The target was the ribonuclease VapC30 from Mycobacterium tuberculosis.

Target sequence: MVIDTSALVAMLSDEPDAERFEAAVEADHIRLMSTASYLETALVIEARFGEPGGRELDLWLHRAAVDLVAVHADQADAARAAYRTYGKGRHRAGLNYGDCFSYGLAKISGQPLLFKGEDFQHTDIATVALP

Starting minibinder: RFKRFMRWSPREVVDALIAEIRIDKSLGDPEYVEAYEEALRDEEEKGEEAIEKYGREEGQKKFLDAMVEIFRELAEKYPAARPLFEEFVAVLER

Co-folded model of the target and the binder:
């Protein structure tokens, strides 16, 4: 799976559905995250919880054996093309800049995307069903 | 208390913490890093024994309580690493 910022923020913030996201992660041994999504997650979590939150993020990524994938041109090209169709102000999916990194990685890797909310459900990529 | 780390094994908790200690050279003296790791591995072993004796939930809680206490002791013994160990206590207790 590819882990979007929205899913990891939900888990680290102990949102009501956090246990469903944790169960979905446990069920898949392939766990990818864009380095851009990692930075976005760190900035959100540290703003909410301070440095201990950032440490918890790093401990969580280690335990889950998440592969932090660099952003390459093929991911950026795939996201750029998709943004013409699904981007904010063009489509009800309303993809933003941060969403493009999770999208690009999912598209290029062929892995389904784990996310919270409605941003990706109206796009062409596979998504992880929550248990 | 300990909500997230209740789902982790003692080995998973200790492996992750040792990885963070090894990366964070600005807060640790390399000579003492081996002592920190040994202390955490001893607590891992005791944690696995507690799970065998008291069951998964109670044993894991005893393990995490002991982990908090070992970091408080290490923070007193190694003042230069105190900020790192206090951060670990704060994270474990979330």
């Amino acid at each position: 799976m590819v882990i979007d910022t929205s899913a990891l923020v939900a888990m680290l913030s102990d949102e009501p559905d956090a246990e469903r996201f944790e169960a979905a992660v446990e069920a898949d041994h392939i766990r990818l995250m864009s380095t851009a999504s990692y930075l976005e997650t760190a900035l959100v979590i540290e703003a909410r919880f301070g440095e201990p939150g950032g440490r918890e993020l790093d401990l969580w990524l280690h335990r889950a054996a998440v592969d932090l994938v660099a952003v390459h041109a093929d991911q950026a090209d795939a996201a750029r093309a998709a943004y013409r169709t699904y981007g904010k102000g063009r489509h009800r999916a309303g993809l933003n800049y941060g969403d493009c990194f999770s999208y690009g990685l999912a598209k290029i890797s062929g892995q389904p995307l784990l996310f919270k909310g409605e941003d990706f459900q109206h796009t062409d990529i596979a998504t992880v069903a929550l248990p | 208390r300990f909500k997230r780390f209740m789902r982790w094994s003692p080995r998973e908790v200790v492996d992750a913490l040792i990885a963070e200690i090894r990366i964070d050279k600005s807060l640790g003296d390399p000579e003492y890093v081996e002592a920190y790791e040994e202390a955490l591995r001893d607590e891992e072993e005791k944690g696995e024994e507690a799970i065998e004796k008291y069951g998964r939930e109670e044993g894991q809680k005893k393990f995490l309580d002991a982990m908090v206490e070992i970091f408080r002791e290490l923070a007193e013994k190694y003042p230069a690493a105190r900020p790192l160990f206090e951060e670990f206590v704060a994270v474990l207790e979330r």

All structures and binding changes described here were computed, and none was confirmed by measurement.

## Mutant 1: E20L

When E20L was made in the binder, predicted binding went down. Glu20, in the binder's helix 1, had formed a salt bridge with target Arg55 and rested against Leu59, although it lay near the like-charged Asp58. The mutant could not be placed reliably on the target, so the cause remained uncertain. The starting design remained the parent sequence.

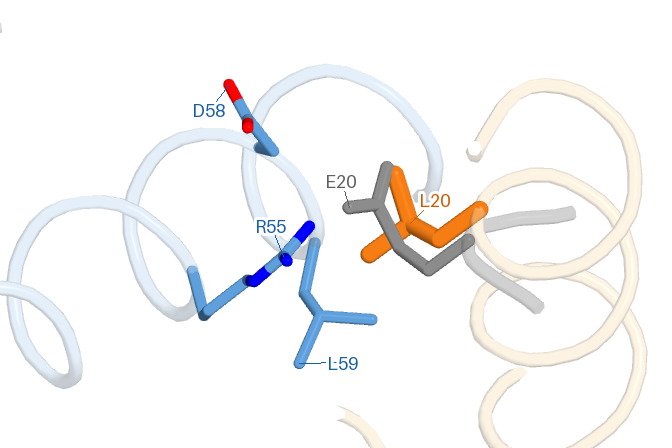
E20L beside target Arg55, Asp58 and Leu59, with the old side chain gray, the new one orange and target residues blue. Dashes in these pictures mark polar contacts in a single prediction; only those that persist from model to model count as bonds in the text.

## Mutant 2: E20A/D42E/E87D

The predicted outcome of E20A/D42E/E87D was a large gain in binding. Ala20 gave up the bridge to target Arg55 but removed a negative charge beside Asp58. In helix 4, the shorter Asp87 kept its own bridge to Arg55, while position 42 made no lasting target contact. Reduced repulsion may have helped, but no replacement was tested alone. All three were carried forward.

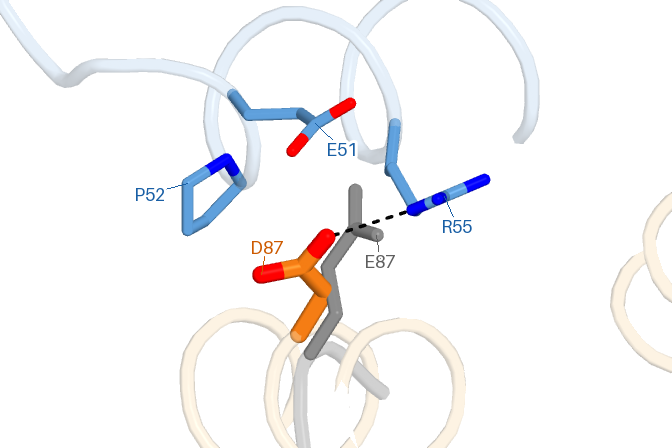
E87D with target Glu51, Pro52 and Arg55.

## Mutant 3: L17V/I23K

Predicted affinity for L17V/I23K went up. In helix 1, Ile23 had lacked a stable partner, whereas Lys23 formed a salt bridge with target Asp58 and a hydrogen bond with Tyr38. These polar contacts plausibly outweighed the reduced contact between the smaller Val17 and target Leu59. This mutant became the parent sequence.

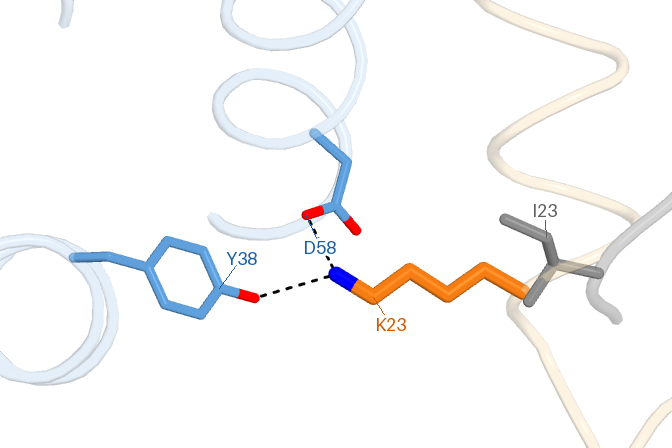
I23K with target Tyr38 and Asp58.

## Mutant 4: F88L

F88L probably made no real difference to affinity, as modelled. Phe88, in helix 4, had lain against target Arg55 and Leu59, whereas leucine only grazed Leu59. The ring therefore appeared dispensable, but the replacement was not kept.

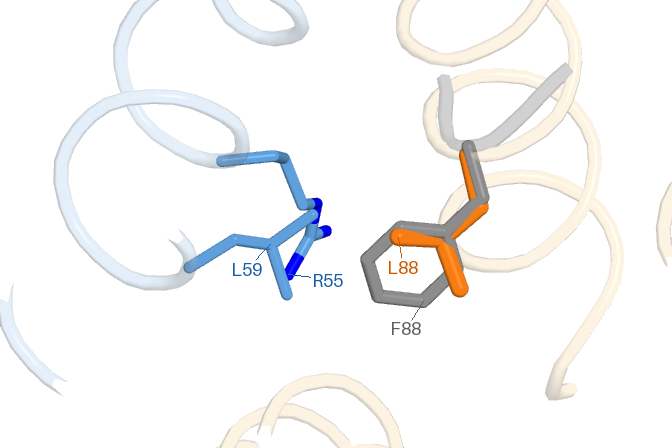
F88L with target Arg55 and Leu59.

## Mutant 5: E12Y/V91Y

When the binder took on E12Y/V91Y, its predicted engagement was severely impaired. Glu12 had formed a salt bridge with target Arg63, and Val91 had fitted against target Pro52 and Glu56. Lost charge pairing or crowding could have been responsible, but the mutant gave no dependable bound structure to distinguish them. Both replacements were discarded.

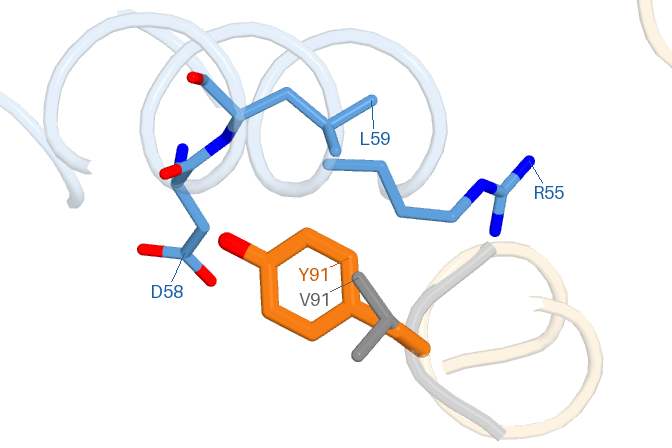
V91Y near target Arg55, Asp58 and Leu59, with the old binder laid onto the new pose.

## Mutant 6: F88Y

The F88Y mutant's engagement was predicted to remain steady. Tyrosine preserved the ring's contacts with target Arg55 and Leu59, and its hydroxyl apparently added nothing useful. The parent sequence retained Phe88.

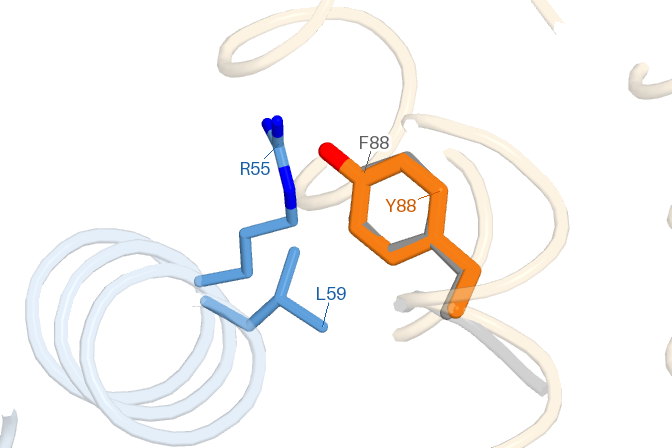
F88Y with target Arg55 and Leu59.

## Mutant 7: A20L

When A20L was introduced, predicted binding went up. Ala20 had scarcely reached target Leu59, but leucine lay against Arg55, Asp58 and Leu59, plausibly filling space without adding charge. Binder Asp24 lost its bridge to Arg55.

The same leucine had fared poorly in mutant 1. There it displaced glutamate in a different background, which suggested that its value depended on what it replaced and on its neighbours. Leu20 was carried forward.

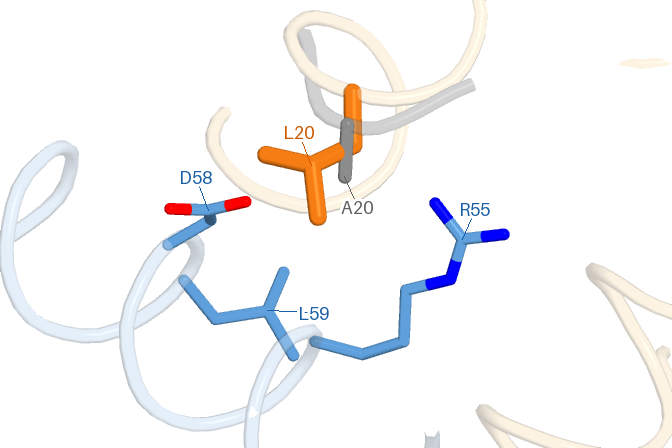
A20L with target Arg55, Asp58 and Leu59.

## Mutant 8: A16S

The computed outcome of A16S was no real change in binding. Serine kept this helix 1 position against target Leu59 and His62 and added a hydrogen bond to His62. That bond may only have repaid the cost of removing water from the hydroxyl. Ala16 was retained.

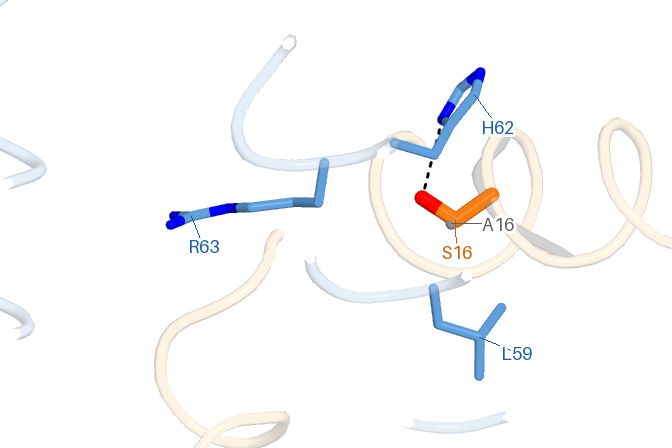
A16S with target Leu59, His62 and Arg63.

## Mutant 9: W8Y/V17L/A90Y

Predicted affinity for W8Y/V17L/A90Y fell sharply. The binder's loop residue Trp8 had spanned target Leu59, Trp60 and Arg63, but tyrosine reached only Arg63. Leu17 regained contact with target Leu59, and Tyr90, like alanine, met target Pro52. Losing the broad indole surface was a likely cause, although it was not isolated. None of the three was kept.

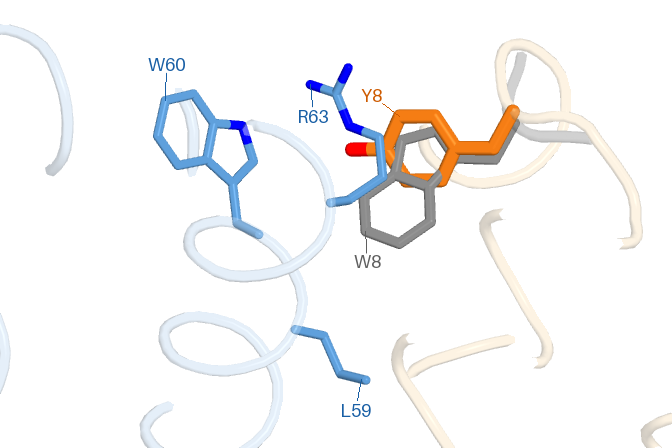
W8Y with target Leu59, Trp60 and Arg63.

## Mutant 10: R94N

By the prediction, R94N probably lost affinity. The binder's terminal Arg94 had bridged to target Asp14 and Glu56, hydrogen-bonded to the Leu12 backbone and leaned on Phe49. Asparagine merely brushed Glu56, and seemed to lack both the reach and the charge for this site. The parent sequence was unchanged.

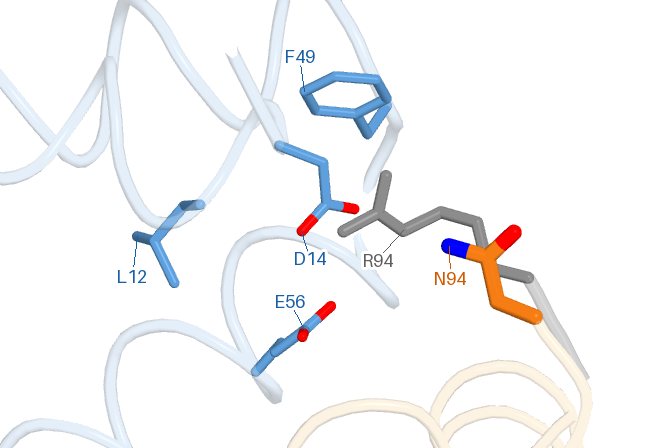
R94N with target Leu12, Asp14, Phe49 and Glu56.

## Mutant 11: R94F

With R94F, the binder's modelled engagement was impaired. Phenylalanine maintained contact with target Phe49 but lost both salt bridges and the backbone hydrogen bond. Nonpolar contact alone apparently could not substitute for them, and Arg94 stayed.

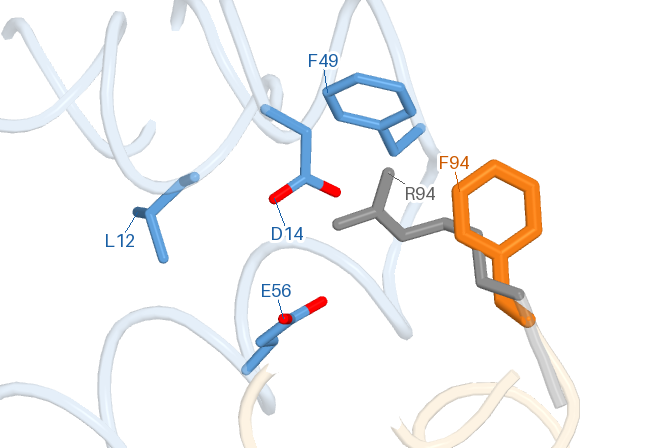
R94F with target Leu12, Asp14, Phe49 and Glu56.

## Mutant 12: F88L with Leu20 present

The F88L mutant's predicted engagement intensified slightly in this background. Phe88 had by now contacted only target Leu59, and leucine lightly touched both Leu59 and Arg55. Binder Asp24 regained its bridge to Arg55, perhaps because the smaller side chain let that arginine shift. Together with the neutral mutants 4 and 6, this suggested a tolerant position. Leu88 entered the parent sequence.

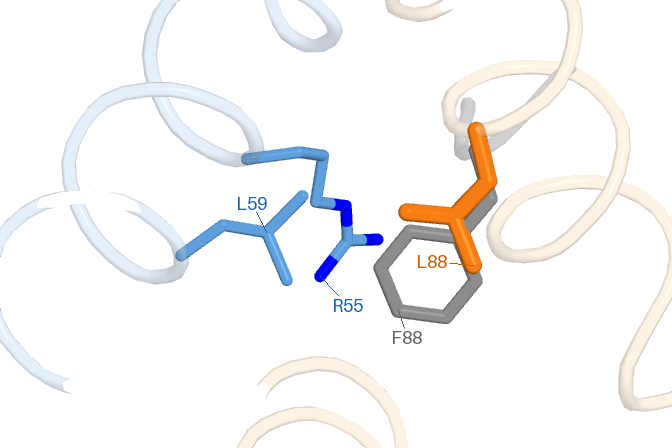
F88L in the Leu20 background, with target Arg55 and Leu59.

## Mutant 13: F5R

When F5R was made, predicted binding went down. This binder loop position exchanged hydrophobic contact with target Leu59 for a salt bridge with Glu56. Nearby, binder Lys3 lost target Asp14, and binder Arg4 moved its hydrogen bond from the backbone of target Met11 to that of Leu12. The new bridge apparently did not cover these costs, so Phe5 was retained.

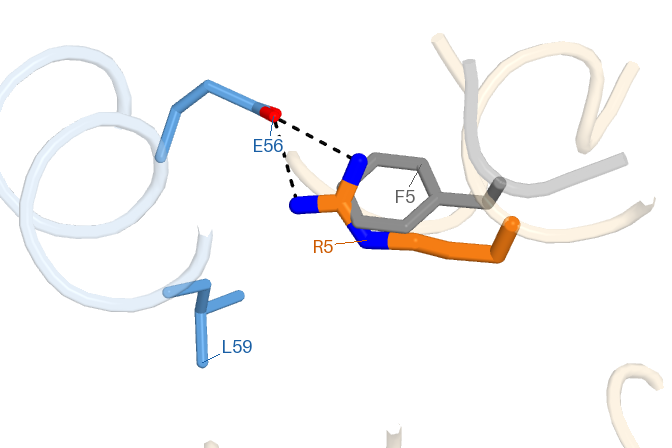
F5R with target Glu56 and Leu59.

## Mutant 14: R94V

The predicted outcome of R94V was a loss of binding. The short, nonpolar valine held none of arginine's contacts with target Leu12, Phe49 and Glu56. Binder Arg1 picked up contacts with Leu12, Asp14 and Glu56, but seemingly did not compensate fully. Arg94 was again kept.

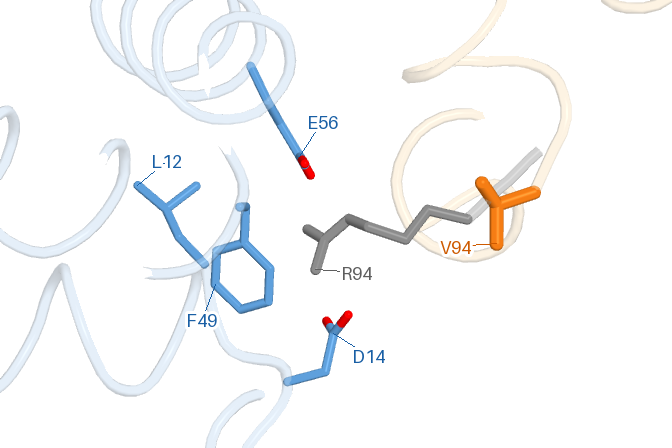
R94V with target Leu12, Asp14, Phe49 and Glu56.

## Mutant 15: K3Y/A19K

Predicted affinity for K3Y/A19K went down. Tyr3 lost the salt bridge that lysine had made with target Asp14. Lys19 still met target His62, but binder Ala16 and Leu20 lost contact with His62 and Asp58, respectively. Either the missing loop charge or the added bulk on helix 1 could have contributed, and neither replacement was kept.

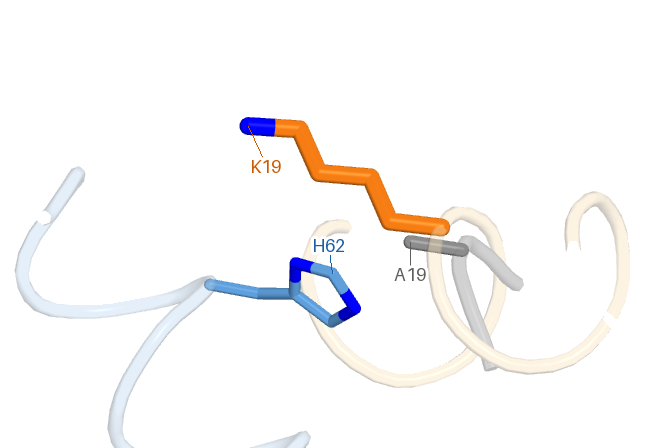
A19K with target His62.

## Mutant 16: R4Q/F5R

As modelled, R4Q/F5R probably caused a large loss of affinity. Arg4 had bridged to target Asp14, Glu22 and Glu56, bonded to the Met11 backbone and touched Trp60, whereas glutamine made no persistent contact. Binder Arg5 took over Met11 and Asp14 but gave up Leu59. The drop exceeded that for F5R alone, which implicated the loss of Arg4. The mutant was discarded.

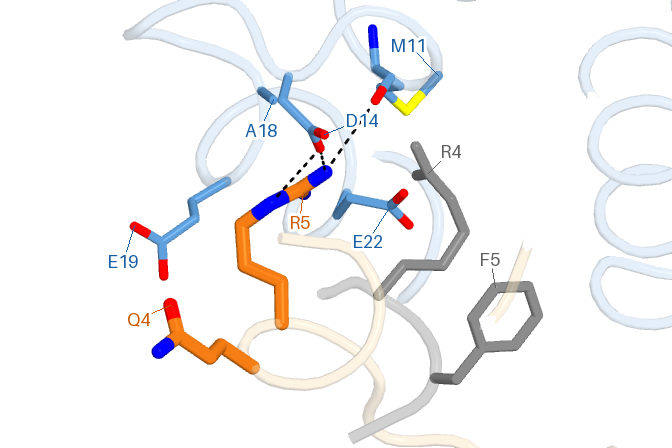
R4Q/F5R near target Met11, Asp14, Ala18, Glu19 and Glu22, with the old binder laid onto the new pose.

## The resulting design

Mutant 12 was the best overall, with predicted binding far better than that of the start. It carried L17V/E20L/I23K/D42E/E87D/F88L.

Final sequence: RFKRFMRWSPREVVDAVIALIRKDKSLGDPEYVEAYEEALREEEEKGEEAIEKYGREEGQKKFLDAMVEIFRELAEKYPAARPLFEDLVAVLER

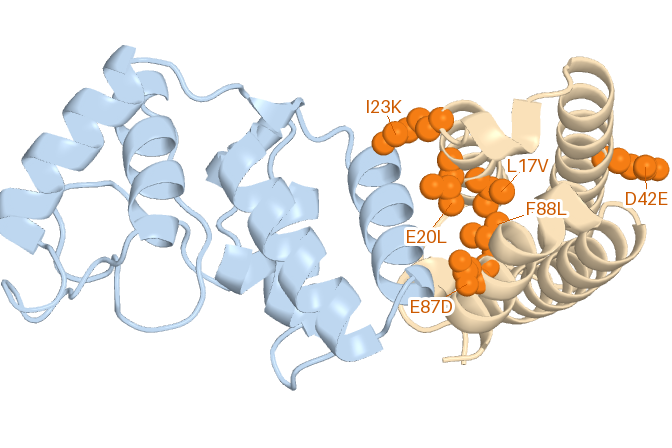
The final complex, with the target pale blue, the binder pale orange and side chains that differ from the start as orange spheres.

The predictions favored long, positively charged side chains facing the target's acidic Asp14, Glu22 and Glu56, supplied by binder Arg4, Arg94 and, less certainly, Lys3. They also favored hydrophobic cover around target Leu59 from binder Phe5, Trp8 and, in the later background, Leu20. Near target Asp58, the better designs combined an uncharged position 20 with Lys23. Binder acids completed the interface, with Glu12 facing target Arg63, and Asp24 and Asp87 facing target Arg55.

Binder position 88 accepted leucine, phenylalanine or tyrosine, and position 16 accepted alanine or serine. The predictions argued against neutral replacements for Arg4 or Arg94 and against trading Phe5 for arginine. More tentatively, because these replacements came only in combination, they disfavored a smaller ring at position 8, tyrosines at 12 and 91, and lysine at 19.